# Side-chain changes in a minibinder against an EscG/YscG/SsaH co-chaperone

The target was an EscG/YscG/SsaH family type III secretion system needle protein co-chaperone from Enterobacteriaceae.

Target sequence: MVNDVSANKILVWAAVAAANHKLPKYAESILNVLPQIIPDKKDIAHLEFIILYGLNRKNDAVKALEDFMDDETSQLLCSLVHENNRSWTLMF

Starting binder sequence: SEMEVLFLGAAGMDIVKDPNMSSEKKVRVLGKFIRAMKKHVDEDDAEALRVFISILEDVLAEVDEDDELVRRAIKREIAEAKRLLEKVEAS

The two are predicted to dock like this:
């Protein structure tokens, strides 16, 4: 179960669905329990990005990845904020 | 890792639903994410291929039915992955 790809897909898709369907209470509940379910801190940060991005909390999403920016996946995820909000980068 | 395929696929669903991207930009950006997913998919592992296909099918389900450009791009990727899976299962 912990290493079951199907179980992890269900968790990730549930988080995305909650964020995308304006159910922020459920999305935030998933955020709060991630450290108890997922042992890898980088995986936690990636999923936090996905949930926060889906909630349109893009600055918080980027902040969630700040300690993992040497990682290619983290860089690619953060590029979604740059691609969609080019003026955002110029303001900071 | 297997988790990275999931995270990149989840991002793919956000990409295809982005109201501020043209269909052409969606194809280009989604292409980057799919290529990154492929780095984590063992093409000799039938179960990994099945998961990859499942993710792509879920992304396709999020695409507007009228967005033929994006739908064709994803369908092409699914077809390629299915051919790889058939090859693995035949050997």
């Amino acid at each position: 179960m912990v290493n079951d790809v199907s179980a992890n897909k269900i968790l990730v898709w549930a988080a995305v669905a909650a964020a995308n369907h304006k159910l922020p209470k459920y999305a935030e509940s998933i955020l709060n329990v991630l450290p108890q379910i997922i042992p890898d801190k980088k995986d936690i940060a990636h999923l936090e990005f996905i949930i926060l991005y889906g909630l349109n909390r893009k600055n918080d999403a980027v902040k969630a990845l700040e300690d993992f920016m040497d990682d290619e996946t983290s860089q690619l995820l953060c590029s979604l904020v740059h691609e969609n909000n080019r003026s955002w980068t110029l303001m900071f | 890792s297997e988790m990275e395929v999931l995270f990149l696929g989840a991002a793919g669903m956000d990409i295809v639903k982005d109201p501020n991207m043209s269909s052409e930009k969606k194809v280009r950006v989604l292409g980057k994410f799919i290529r990154a997913m492929k780095k984590h998919v063992d093409e000799d592992d039938a179960e990994a291929l099945r998961v990859f296909i499942s993710i792509l099918e879920d992304v396709l389900a999020e695409v507007d039915e009228d967005d033929e450009l994006v739908r064709r791009a994803i369908k092409r990727e699914i077809a390629e992955a299915k051919r790889l899976l058939e090859k693995v299962e035949a050997s």

However plausible they seem, the structures and binding effects described here were predicted, not measured.

## Helix 1 and the N-terminus

The first candidate, A10→G in the binder's helix 1, left predicted binding essentially unchanged. Alanine had rested against the target's W13 and I50, whereas glycine only grazed these and the neighbouring V12 and V16. The methyl group apparently contributed little, but removing it brought no benefit, so the starting design remained the baseline.

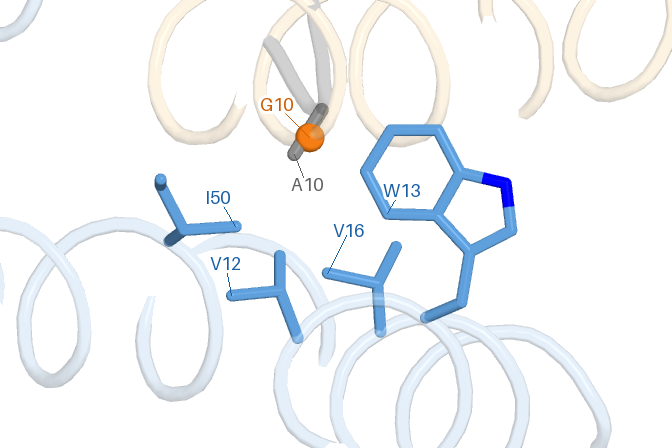
A10→G, with the old side chain in gray, the new residue in orange, and target residues V12, W13, V16 and I50 in blue. Each close-up shows one of several predicted models, with close polar atoms joined by dashes; the text counts only contacts that most of the models share.

S1→K, at the binder's N-terminus, gave a better predicted binder and became the baseline. Serine had brushed the target's D43, and lysine found no lasting partner, so direct contacts did not explain the gain. Longer-range attraction to the target's acidic D40 and D43 may have helped. Among other shifts, binder A10 now reached target V16, and binder M13 reached target A17 and N20.

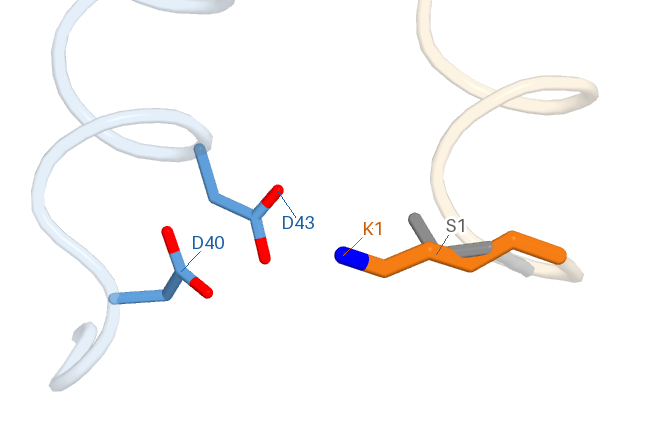
S1→K with target residues D40 and D43.

## Across the helical bundle

With V51→N in helix 3, predicted binding was about the same, and the mutation was not kept. Neither the baseline's valine nor the asparagine held on to the target, which probably explained why a polar group was tolerated here.

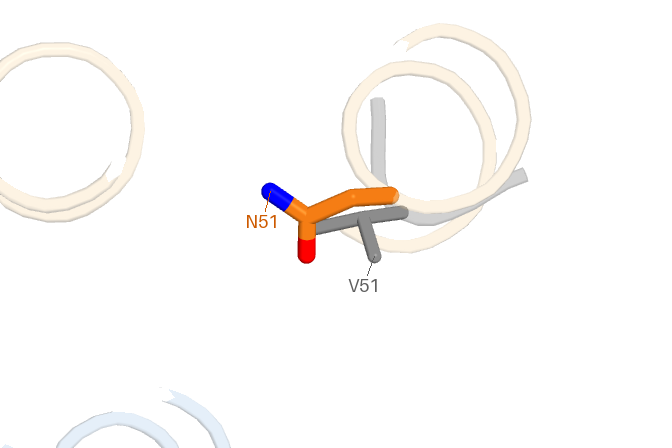
V51→N, with no target residue near enough to be drawn.

G9→T in helix 1 had a strongly negative predicted effect. Glycine had lain just within reach of the target's W13, and threonine made no stable contact in its place. A β-branched side chain may have crowded a spot with little room, shifting the helix. Consistent with this, binder A10 and M13 lost the contacts they had gained with S1→K.

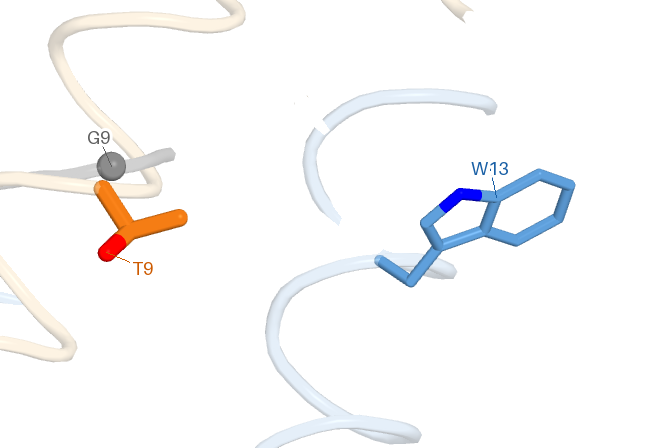
G9→T beside target residue W13.

The helix 2 candidate K32→I was a much poorer predicted binder. Lysine had only skimmed the target's L76 and E83, and isoleucine engaged neither, while binder E4 lost its hydrogen bond to target T73. Removing a positive charge near the target's E83 could have mattered, although such faint contacts did not account for so large a drop.

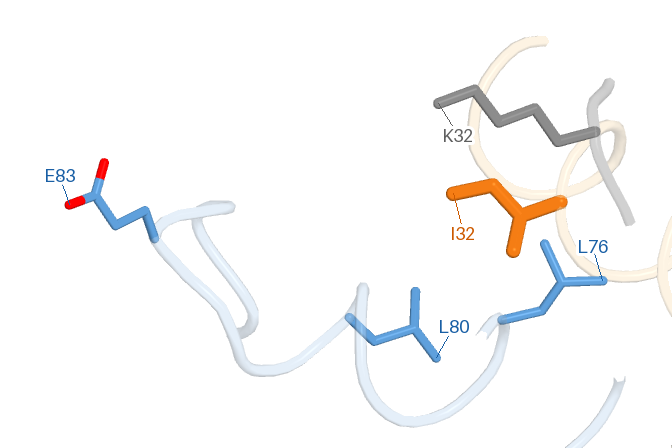
K32→I with target residues L76, L80 and E83.

## The hydrophobic faces of helices 1 and 2

F33→I in helix 2 was predicted to impair binding. The phenylalanine ring had spread over a target patch formed by L76, L77 and L80, of which isoleucine reached only L80. Hydrophobicity alone seemed insufficient without the ring's length and flat face. New contacts elsewhere, including a salt bridge from binder D18 to target K58, did not make up the difference.

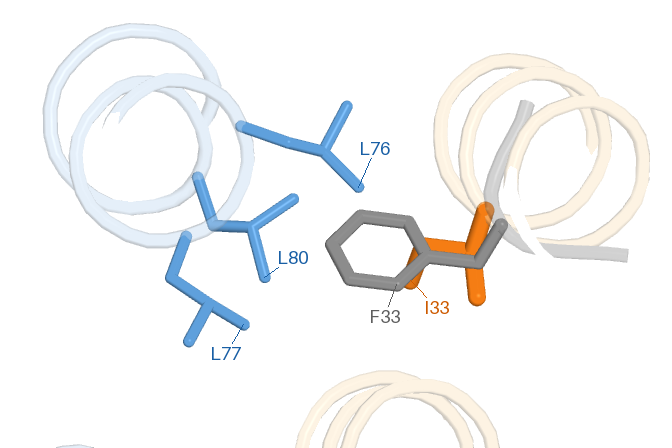
F33→I against target residues L76, L77 and L80.

M13→I in helix 1 had a roughly neutral predicted effect, and methionine stayed. Isoleucine preserved the packing against the target's W13 and V16 but fell short of its A17 and N20. Those outer contacts therefore looked dispensable, which made their loss in other candidates a weak explanation by itself.

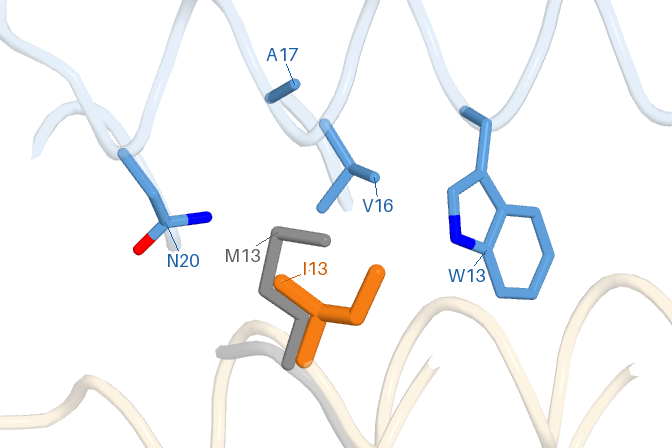
M13→I with target residues W13, V16, A17 and N20.

With L8→P in helix 1, predicted binding was greatly reduced. Leucine had made only glancing contact with the target's T73 and L76, and proline made none that persisted. The likelier cause lay in the backbone, since proline lacks the amide hydrogen a helix needs and tends to kink it. On either side, binder E4 lost its packing against target T73 and binder A10 slipped off target V16.

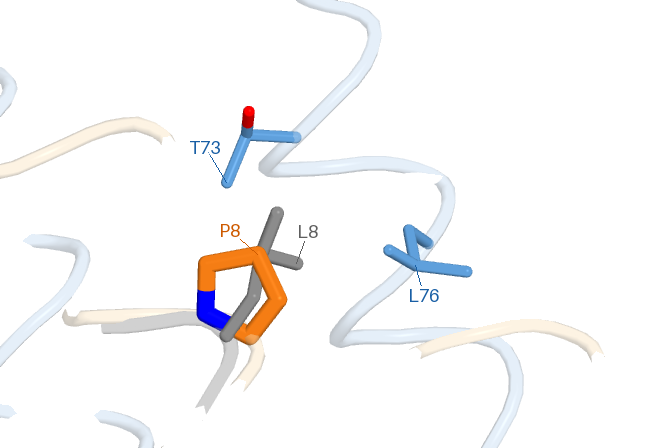
L8→P near target residues T73 and L76.

F33→M in helix 2 produced a poorer predicted binder. Methionine kept the ring's contacts with the target's L76 and L80 but missed L77. Although it reached further than isoleucine had, a slender, flexible chain probably covered this patch less fully than a rigid aromatic ring.

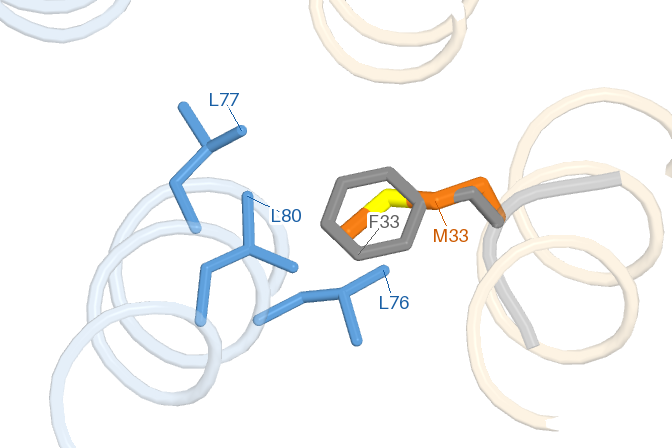
F33→M against target residues L76, L77 and L80.

At the same position, F33→Y was predicted to impair binding severely. Tyrosine still leaned on the target's L76 and formed hydrogen bonds to that residue's backbone and to target S79, but it gave up target L77 and L80. Accommodating the hydroxyl may have drawn the ring off the leucine patch, exchanging useful nonpolar packing for less valuable polar contacts. The baseline kept F33.

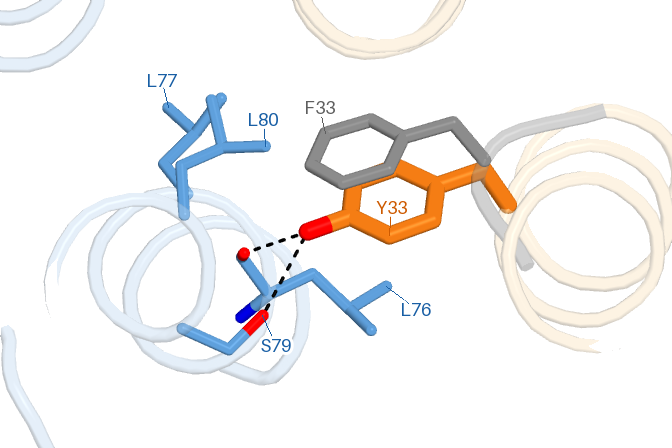
F33→Y with target residues L76, L77, S79 and L80.

## Opposite the target's N8 to H21 stretch

The predicted effect of E62→R in helix 3 was negative. Glutamate had lain against the target's H21 and hydrogen-bonded to it, whereas arginine merely grazed target N20. Replacing a hydrogen-bond acceptor with a longer, positively charged donor plausibly spoiled the match to the histidine.

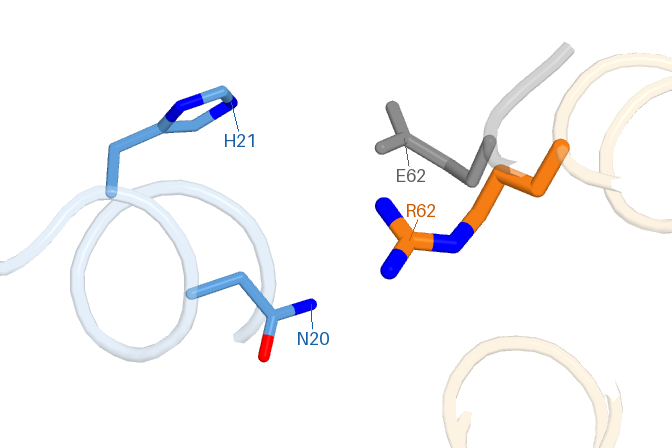
E62→R with target residues N20 and H21.

L6→Q in helix 1 reduced predicted binding. Leucine had fitted against the target's N8 and K9. Glutamine kept the K9 contact and added a hydrogen bond to target W13, but both it and binder M3 lost touch with target N8. The new bond probably failed to repay the lost packing and the cost of taking an amide out of water.

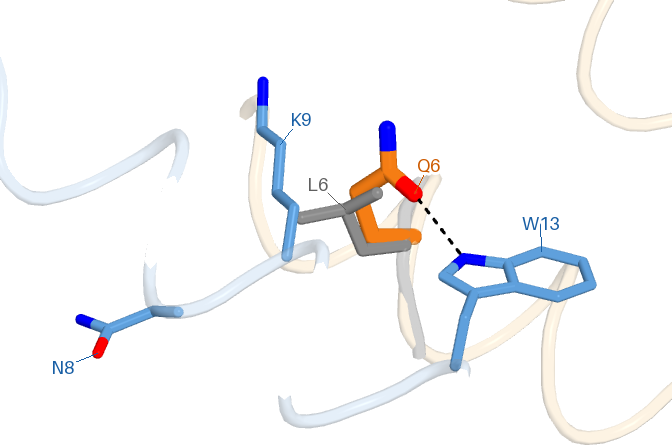
L6→Q with target residues N8, K9 and W13.

## Opposite the target's central and C-terminal helices

A36→Y in helix 2 made no appreciable difference to predicted binding and was not carried forward. Where alanine had scarcely reached the target's L76, tyrosine settled against both E72 and L76. Meanwhile, binder D18 lost its hydrogen bond to target N84. The changes may have cancelled, or extra packing here may simply have been worth little.

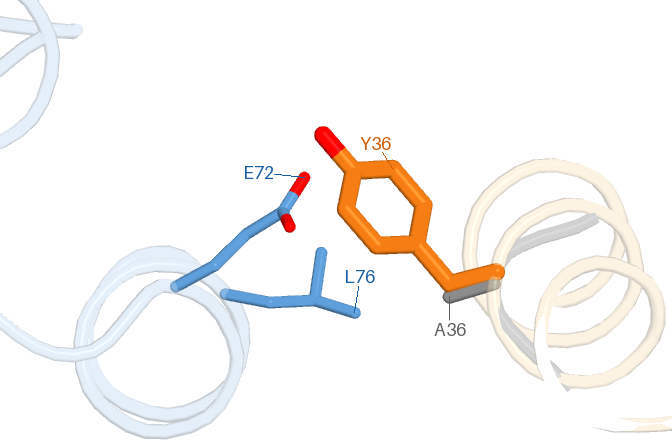
A36→Y with target residues E72 and L76.

D14→I in helix 1 was predicted to improve binding, and it joined S1→K in the baseline. Aspartate had hydrogen-bonded to the target's N20 while pressing against its I50 and Y53, largely nonpolar company for a carboxylate. Isoleucine instead nestled against target V16, Y53 and G54, presumably covering this surface without the cost of desolvating a charge. Nearby packing also shifted: binder L6 gained target W13, and binder A11 met target I50 as binder F7 left it.

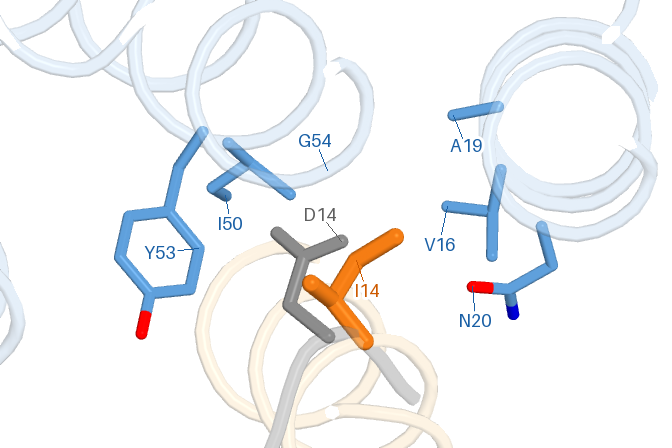
D14→I among target residues V16, A19, N20, I50, Y53 and G54.

On that baseline, F7→K in helix 1 had a positive predicted effect and was also kept. Phenylalanine had lain along the target's D43, H46 and L47. Lysine retained that packing while adding a salt bridge to target D43 and a hydrogen bond to target H46. Its methylene chain apparently stood in for the ring, and its charged tip suited polar neighbours that phenylalanine could not satisfy.

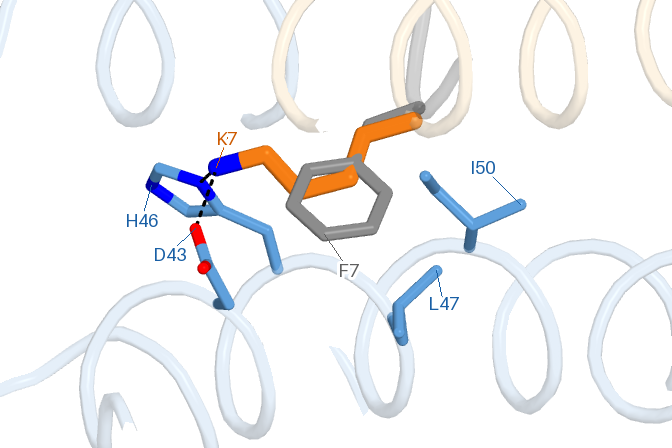
F7→K with target residues D43, H46, L47 and I50.

Predicted binding was effectively unchanged by K39→I in helix 2, so lysine remained. The mutation removed a salt bridge to the target's E72 and put no lasting contact in its place. Ion pairs open to water often contribute little net energy, and this may have been such a case.

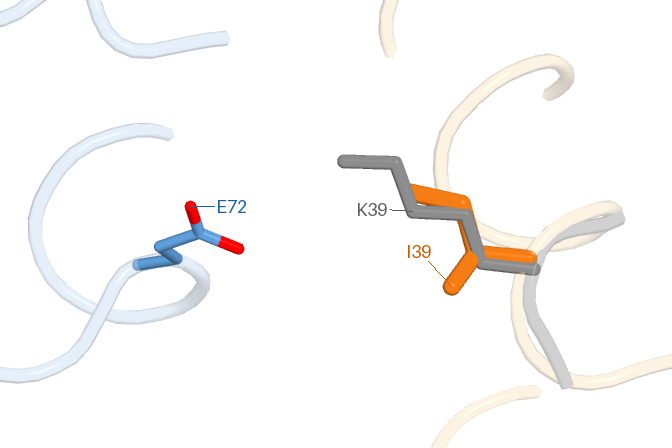
K39→I beside target residue E72.

The candidate carrying M3→F in helix 1 was a comparable predicted binder, and the baseline stood. Methionine had contacted the target's I38 and D43. Phenylalanine kept D43 and traded I38 for the target's N8 and L47, suggesting that either bulky nonpolar side chain could find adequate packing here.

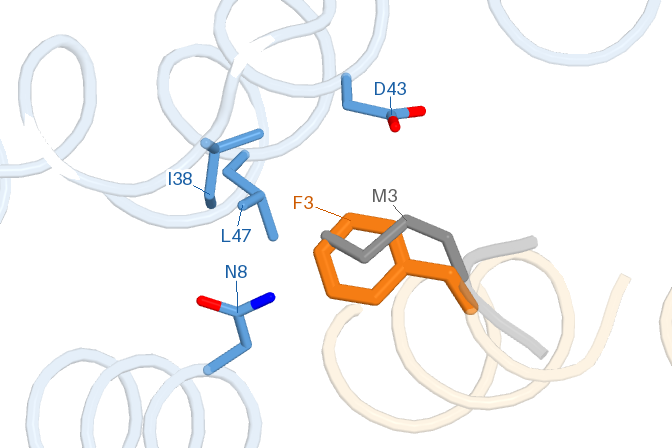
M3→F with target residues N8, I38, D43 and L47.

## The interface as a whole

The best design combined S1→K + D14→I + F7→K. It was a far better predicted binder than the start, and its interface was modelled with confidence.

Final binder sequence: KEMEVLKLGAAGMIIVKDPNMSSEKKVRVLGKFIRAMKKHVDEDDAEALRVFISILEDVLAEVDEDDELVRRAIKREIAEAKRLLEKVEAS

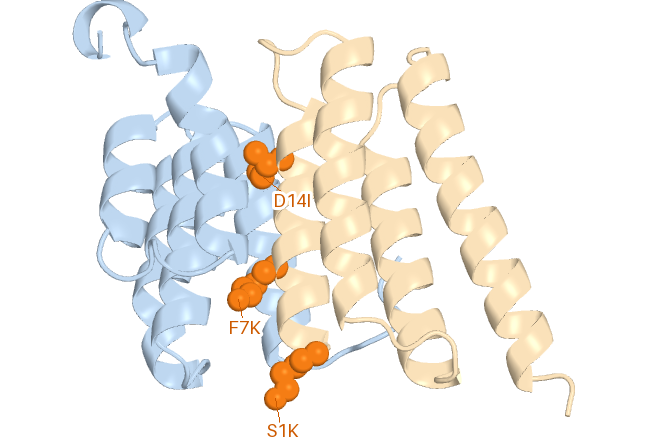
The final complex, with the target in pale blue, the binder in pale orange, and the side chains from S1→K + D14→I + F7→K as orange spheres.

The predictions favored an interface carried by binder positions 6, 7 and 14 in helix 1 and position 33 in helix 2. They preferred leucine at 6 against the target's N8 and K9, and isoleucine over aspartate at 14 against its V16, Y53 and G54. At 7 they favored lysine, long enough to pack and able to pair with the target's D43 and H46. At 33, phenylalanine covered the target's L76, L77 and L80 better than any replacement tried. Lysines at binder positions 1 and 32 were preferred for less certain reasons, as was glutamate at 62, while positions 3, 10, 13, 36, 39 and 51 tolerated the mutations tested.

The same predictions argued against proline within helix 1, a branched side chain in place of binder G9, and polar groups at 6 or 33 that gained hydrogen bonds at the expense of packing. They favored new polar contacts where, as at binder position 7, the side chain kept its packing as well.